A nanobody against a cyanobacterial DUF433 protein

An arginine on a target loop is the most distinctive residue of this site, offering a charged tip, a long aliphatic stem and backbone groups for hydrogen bonding. The target is a DUF433 domain-containing protein from Cyanophyceae, and the binder is a nanobody. Every structure and every effect on binding described here is computed rather than measured.

Target sequence: MNTQLANSLAEAVSALSLEDFQAFQAALLEHMVRKTPGVAGGHACVRNTRIAVWTLISLAQQGADDEGLVRNFPGLTPFDLLAVRVYYQAHQTEIDGLIASHHSEDAWDAV

Starting nanobody: QVQLVQSGGGLVQAGGSLRLSCAASVRNFRIYVMGWYRQAPGKQRELVADILLKIEIYYADSGKGRFTISRDNAKNTVYLQMNRLKPEDTAVYYCHAELASRPGDDAWGQGTQVTVSS

Backbone model:
């Protein structure tokens, strides 16, 4: 854990003007979804994880709520889920296409 | 600490089939990305297929259409069904488990040799 880096970033962010803080928030949300060659077929994933955006959206459409998702994926945060939803709203055709092409049967609550 | 125990493998003629199995010693199996990698002599270990839950599956091009990954969450086991095997599929196959939300928190099975004769 790099506590010095984390504190330095927090100090910088807390010093931003309102306009710069809003720009920072938008940029951070955009960076929280990544397409990495060789990871999940190159599809959009949360941060550097193997969890695809389309998977989280599909699980939510099957009734998973944020608490259930966070409970079942240690390290996934409510901020990650916000970034996923923001990404989905901006890339709905991409994500809907992935959900449709991956027949999702009994994924949530399939024990 | 995740322990992965592999079974299956062996020698098979080209065109044949094998099924690999990997049992995991974990409490909450369904949140692990389970995968199969292979390594031929002199080559780097490469992803063959992985699966998160039962719905998020990826196949590398080399085995797409011939290989099927699946998982049985009740038995904490992942499978790789390999059909229409080719000599170029000859490699040591490794089971891999990684916690989906924490990249790098992973474990490897012991490896099993698959040899496909022409």
């Amino acid at each position: 854990m790099n506590t010095q880096l984390a504190n330095s970033l927090a100090e910088a962010v807390s010093a931003l003007s309102l306009e710069d803080f809003q720009a920072f928030q938008a940029a951070l949300l955009e960076h929280m979804v990544r397409k990495t060659p060789g990871v999940a077929g190159g599809h959009a994933c949360v941060r550097n994880t193997r969890i695809a955006v389309w998977t989280l959206i599909s699980l939510a459409q099957q009734g998973a709520d944020d608490e259930g998702l966070v409970r079942n994926f240690p390290g996934l945060t409510p901020f990650d889920l916000l970034a996923v939803r923001v990404y989905y709203q901006a890339h709905q055709t991409e994500i809907d296409g992935l959900i449709a092409s991956h027949h999702s049967e009994d994924a949530w609550d399939a024990v | 600490q995740v322990q992965l125990v592999q079974s299956g493998g062996g020698l098979v003629q080209a065109g044949g089939s094998l099924r690999l199995s990997c049992a995991a010693s974990v409490r909450n199996f369904r949140i692990y990305v389970m995968g199969w990698y292979r390594q031929a002599p002199g080559k780097q270990r490469e992803l063959v297929a992985d699966i998160l839950l039962k719905i998020e599956i990826y196949y590398a091009d080399s085995g797409k259409g011939r290989f099927t990954i699946s998982r049985d969450n009740a038995k904490n086991t992942v499978y790789l069904q390999m059909n229409r095997l080719k000599p170029e599929d000859t490699a040591v196959y490794y089971c891999h488990a990684e916690l989906a939300s924490r990249p790098g928190d992973d474990a490897w099975g012991q490896g099993t040799q698959v040899t496909v004769s022409s």

Numbering runs sequentially along each chain, without an antibody scheme. At the start, target Arg50 forms salt bridges with binder Asp50 and Glu56 in CDR2, while CDR1 meets target Asn72 and CDR3 lies against target Ile51 and Phe73. Each step alters the running best, initially this design, and is judged against it.

The first step, Y58R in CDR2, is predicted to be damaging. Binder Tyr58 rests against target Gly41, where the lack of a side chain can let a flat ring approach the backbone. The arginine variant has no reliable pose, so loss of that fit is only an inference.

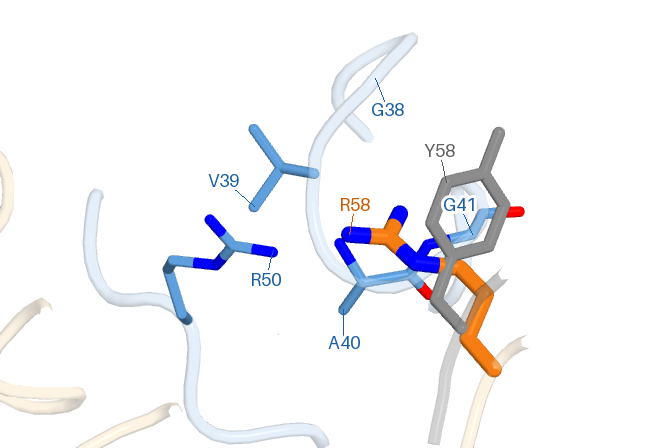
Y58R near target Ala40, Gly41 and Arg50, with the old side chain gray, the new one orange and target residues blue. Only one of the repeated predictions is pictured each time, with dashes for its possible hydrogen bonds; the discussion ignores those that don't recur across predictions.

Y58T, at the same position, is also predicted to be damaging. Again the complex cannot be placed with confidence. Threonine is probably too short to cover target Gly41 as the ring does, and the binder keeps Tyr58.

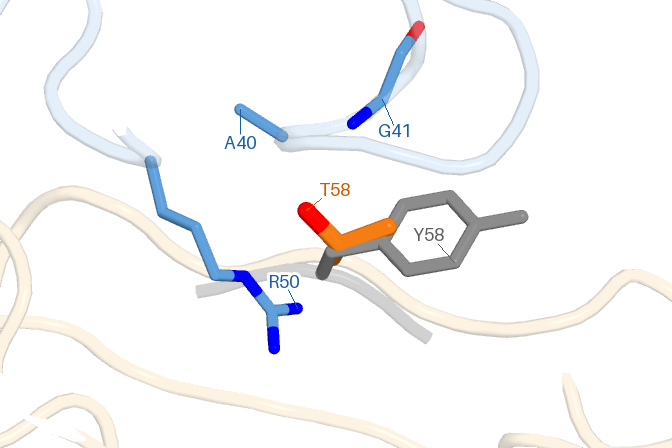
Y58T beside target Ala40, Gly41 and Arg50.

In CDR3, S101G is predicted to be advantageous and becomes the running best. Serine lies against target Phe73 and Gly75 and hydrogen bonds to the backbone of Pro74. Glycine only grazes this region, but neighboring binder Arg102 now settles on target Pro74. Giving up a hydrogen bond can pay if it never made up for stripping water from the polar group, which may be the case here.

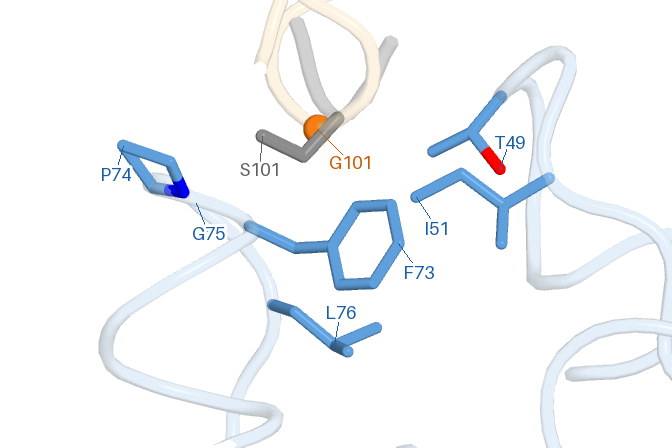
S101G among target Ile51, Phe73, Pro74 and Gly75.

Next comes I31S in CDR1, which is predicted to be advantageous and is carried forward. Isoleucine leans on target Asn72 and Pro74, whereas serine hydrogen bonds to the Asn72 backbone. A small polar partner seems to suit this piece of backbone better than a hydrocarbon cover.

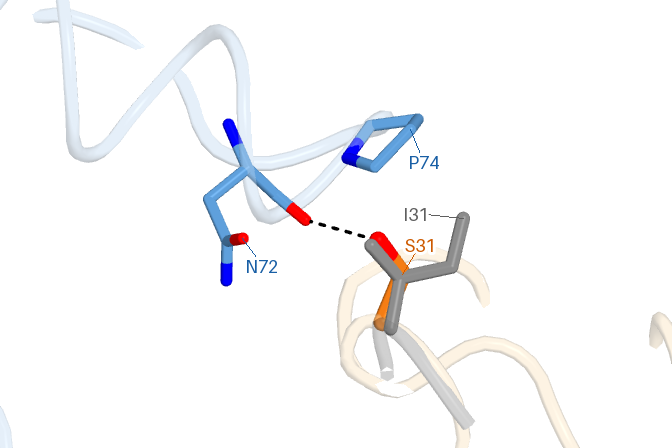
I31S next to target Asn72 and Pro74.

Pairing S31D in CDR1 with I51S in CDR2 is predicted to be severely damaging, and no dependable pose emerges. Aspartate cannot donate a side-chain hydrogen bond to the target Asn72 backbone as serine can. Binder Ile51 hardly reaches target Arg50 but may support the nanobody's own fold. Either change could be responsible.

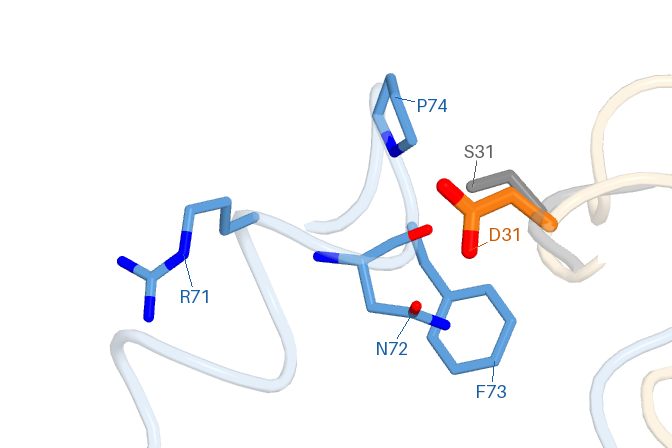
S31D laid onto the earlier design's pose, near target Arg71, Asn72 and Pro74.

The CDR2 change I55V is predicted to be tolerated, with no clear gain, so the running best stands. By now binder Ile55 contacts target Trp54, Ser104 and Ala107. Valine, one carbon shorter, gives up Ala107 and keeps the others, which is apparently enough.

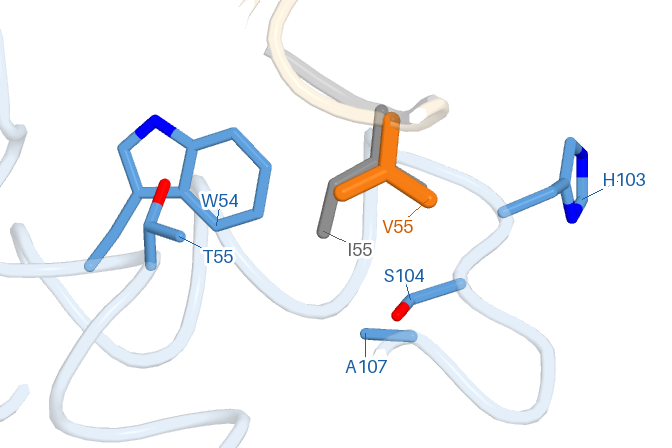
I55V with target Trp54, Ser104 and Ala107.

Together, L52I and L53I in CDR2 are predicted to be damaging. Binder residue 52 keeps target Ile51 and adds Arg50 and Phe73, while residue 53 stays on target Leu59 and Phe73. The contacts do not explain the setback. Branching closer to the backbone might strain the loop, and both leucines are retained.

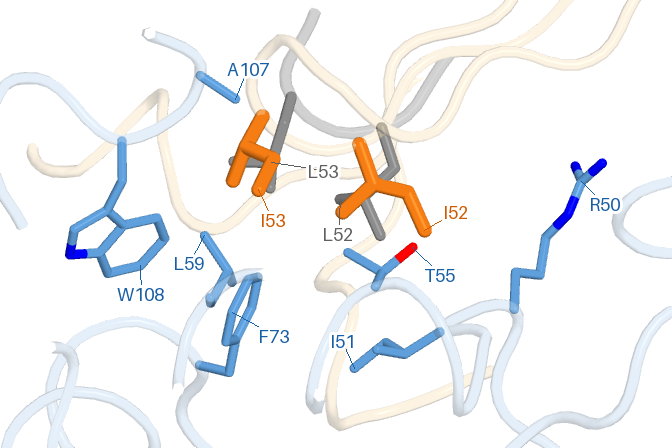
L52I and L53I facing target Arg50, Ile51, Leu59 and Phe73.

R30T in CDR1 is predicted to be tolerated, leaving the running best as it is. Threonine preserves the arginine's hydrogen bonding to target Asn72 and adds packing against Val111, while binder Ile55 loses target Ser104. A long, positive side chain appears unnecessary here.

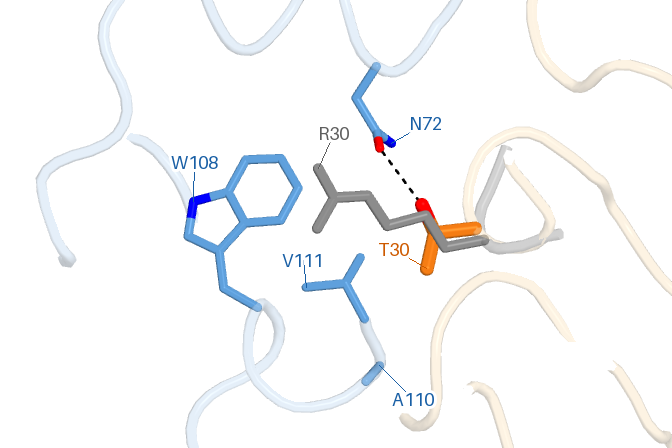
R30T near target Asn72, Trp108 and Val111.

G101S, which returns serine to CDR3, is predicted to be strongly damaging. Serine recovers its packing on target Phe73 and Gly75 and its hydrogen bond to the Pro74 backbone, and binder Arg102 comes off Pro74. This agrees with the earlier comparison: more direct contact at this position need not mean a better design.

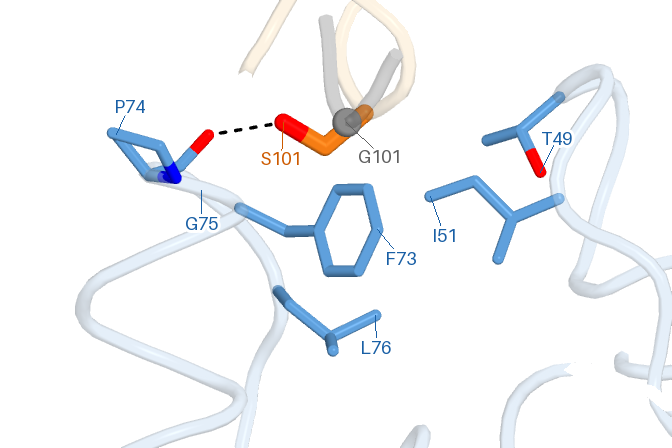
G101S beside target Phe73, Pro74 and Gly75.

The next step, I57A in CDR2, is predicted to be tolerated but is not adopted. Both isoleucine and alanine merely brush target Arg50, so this side chain seems to contribute little to the interface.

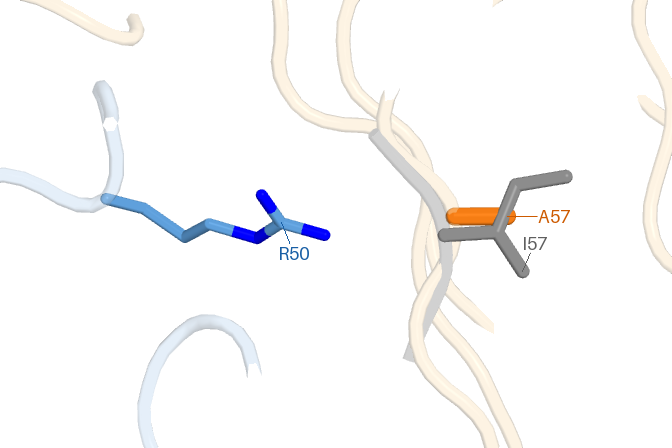
I57A and target Arg50.

A100W in CDR3 is predicted to be severely damaging. The methyl group of binder Ala100 tucks against target Ile51 and Phe73. The tryptophan variant yields no trustworthy pose, and the likely reading is that an indole cannot fit in that space.

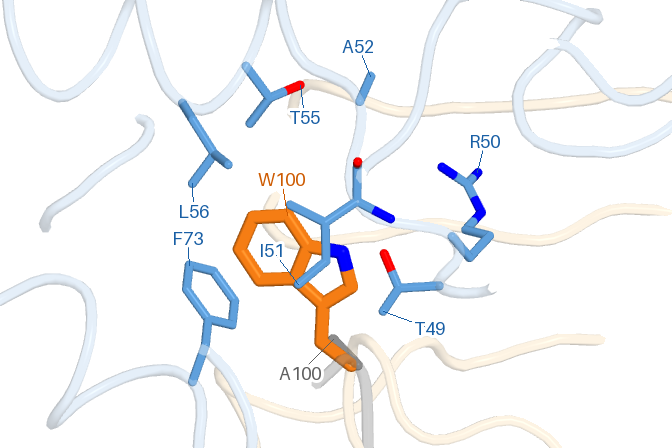
A100W laid onto the earlier design's pose, among target Arg50, Ile51 and Phe73.

Back in CDR2, Y58K is predicted to be damaging. In the running best, tyrosine covers target Gly38 and Gly41, and lysine trades this for a hydrogen bond to the Gly38 backbone. Binder Arg30 gains target Trp108 and binder Leu52 gains Arg50, but binder Glu56 loses its packing on Ala52. Taken with arginine and threonine, this suggests that the glycine-rich target loop prefers an aromatic face.

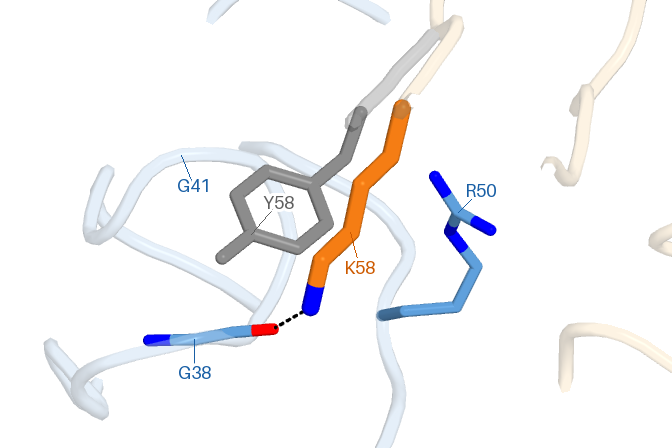
Y58K near target Gly38, Gly41 and Arg50.

Combining I55V with G101D is predicted to be damaging. Binder Val55 holds only target Ala107, while Asp101 lies against target Phe73 and Gly75 and hydrogen bonds to the Gly75 backbone. Target Arg50 gains a salt bridge from binder Glu98 and a backbone hydrogen bond with Ala100, but binder Arg102 leaves Pro74. Since I55V alone is tolerated, suspicion falls on placing a charge beside target Phe73, or on the combination.

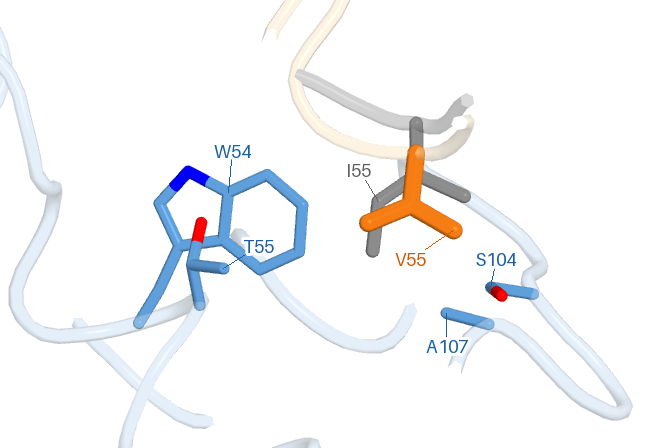
I55V alongside target Trp54, Thr55, Ser104 and Ala107.

N28T in CDR1 with I55G in CDR2 is predicted to be heavily damaging, and the pose becomes uncertain. Binder Asn28 only skims target Arg71 and Asn72, whereas Ile55 sits against target Trp54, Ser104 and Ala107. Removing that hydrophobic side chain is a plausible cause, although neither change is tested alone.

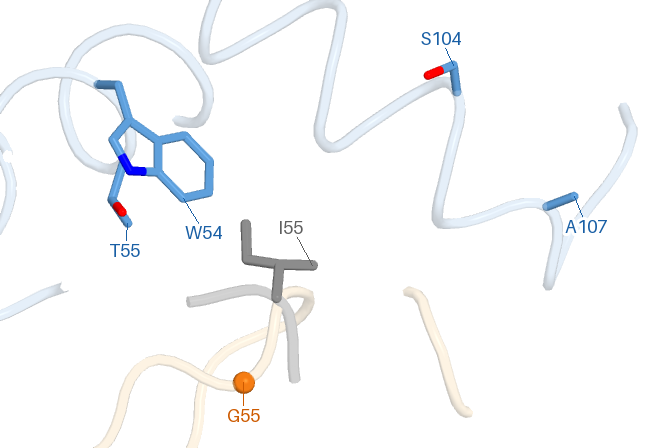
I55G with target Trp54, Ser104 and Ala107.

With A100Y, the effect is predicted to be severely damaging. As with tryptophan, there is no reliable pose to inspect. Both results suggest that the spot alanine occupies against target Ile51 and Phe73 has no room for a ring.

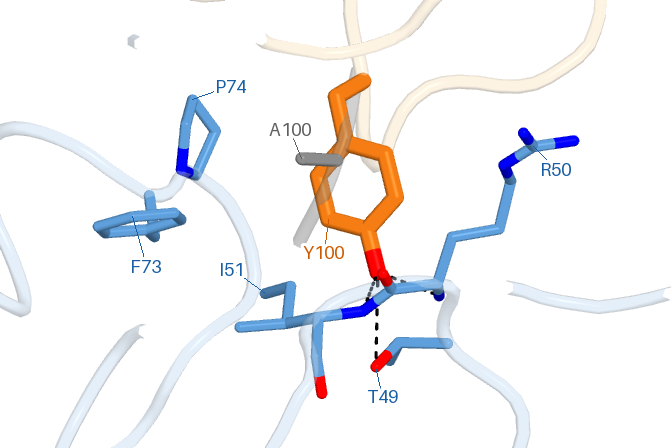
A100Y near target Arg50, Ile51 and Phe73.

G101V is predicted to be tolerated, and glycine stays. Valine makes hydrophobic contact with target Phe73, and binder Tyr58 gains target His43, Arg50 and a hydrogen bond to the Ala40 backbone. Binder Ser31 loses its bond to target Asn72, and Arg102 loses Pro74. Neither small size nor the Arg102 contact can therefore fully explain position 101. A penalty on polar side chains would fit serine, aspartate and valine alike.

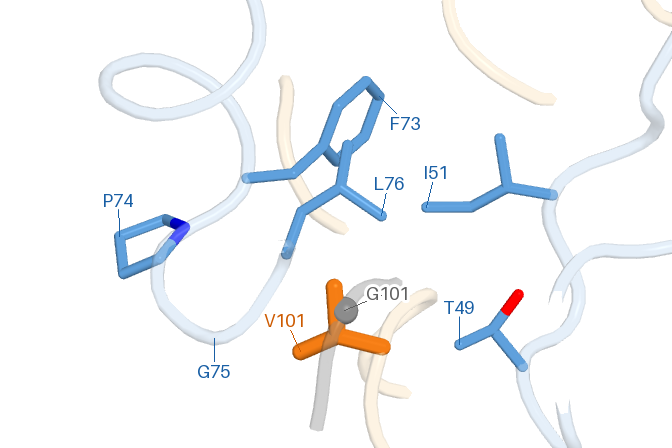
G101V among target Ile51, Phe73, Pro74 and Gly75.

R30T in CDR1 together with K54D in CDR2 is predicted to be advantageous and gives a new running best. Binder Thr30 keeps the hydrogen bond to target Asn72, adds another through its backbone and touches Val111, while binder Ile55 gains target Thr55. Binder residue 54 has no lasting target contact as lysine or aspartate. R30T alone is neutral, so the gain presumably needs K54D, by itself or in combination, perhaps through longer-range electrostatics or the shape of CDR2.

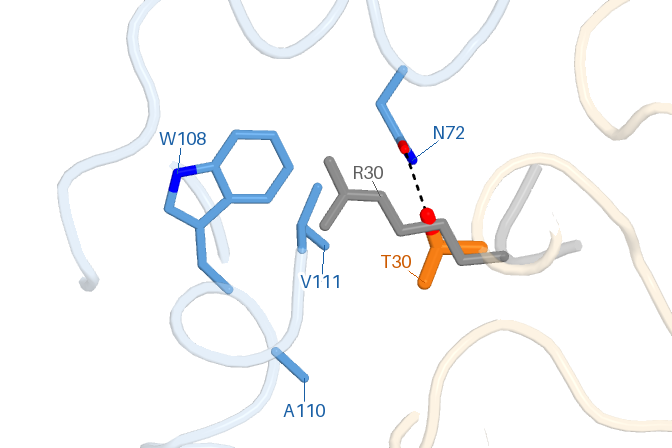
R30T beside target Asn72, Ala110 and Val111.

D106E in CDR3 is predicted to be tolerated and is not kept. Neither acid engages the target steadily. Elsewhere, binder Glu56 gains packing on target Arg50 and Thr30 loses target Val111, with no clear net effect.

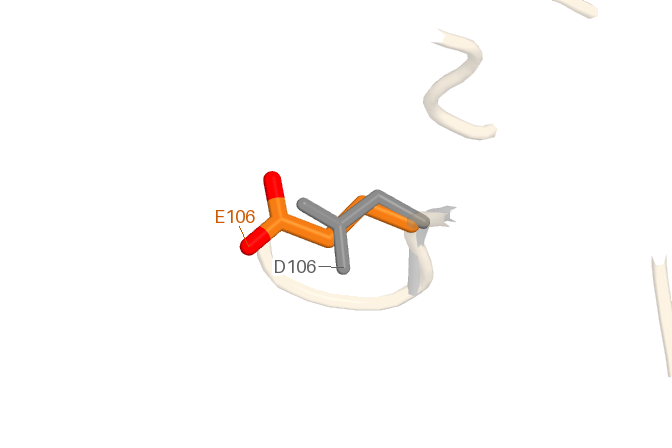
D106E, with no target residue close enough to be drawn.

The best design overall carries R30T, I31S, K54D and S101G. It is predicted to be far better than the start, with moderate confidence in the modelled interface.

Final nanobody: QVQLVQSGGGLVQAGGSLRLSCAASVRNFTSYVMGWYRQAPGKQRELVADILLDIEIYYADSGKGRFTISRDNAKNTVYLQMNRLKPEDTAVYYCHAELAGRPGDDAWGQGTQVTVSS

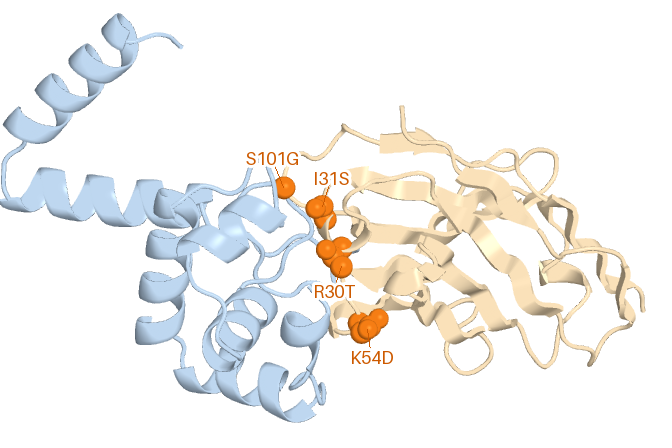
The whole final complex, with the target pale blue, the binder pale orange and side chains that differ from the start as orange spheres.

The predictions favor a binder that surrounds target Arg50 with the acids Asp50 and Glu56 and the hydrophobic Val33, with Glu56 also hydrogen bonding to target Ala52 and Thr55, although these binder positions are never varied. Nearby, they favor binder Leu52 and Leu53 on target Ile51, Leu59 and Phe73, isoleucine or valine at binder position 55 against target Trp54, and Tyr58 over the target's glycine-rich loop. In CDR1, small hydroxyl-bearing residues at 30 and 31 suit target Asn72, with Thr30 paying off when accompanied by binder Asp54. In CDR3, the preference is for alanine at 100 and glycine at 101, where valine is also acceptable, followed by Arg102 on target Pro74 and Gly75 and Pro103 on target Asn48 and Thr49. The predictions argue against large rings at binder position 100, serine or aspartate at 101, and trading Tyr58 for a basic or short side chain. Less certainly, because the changes come in pairs, they also disfavor aspartate at 31, serine at 51, glycine at 55 and isoleucines at 52 and 53.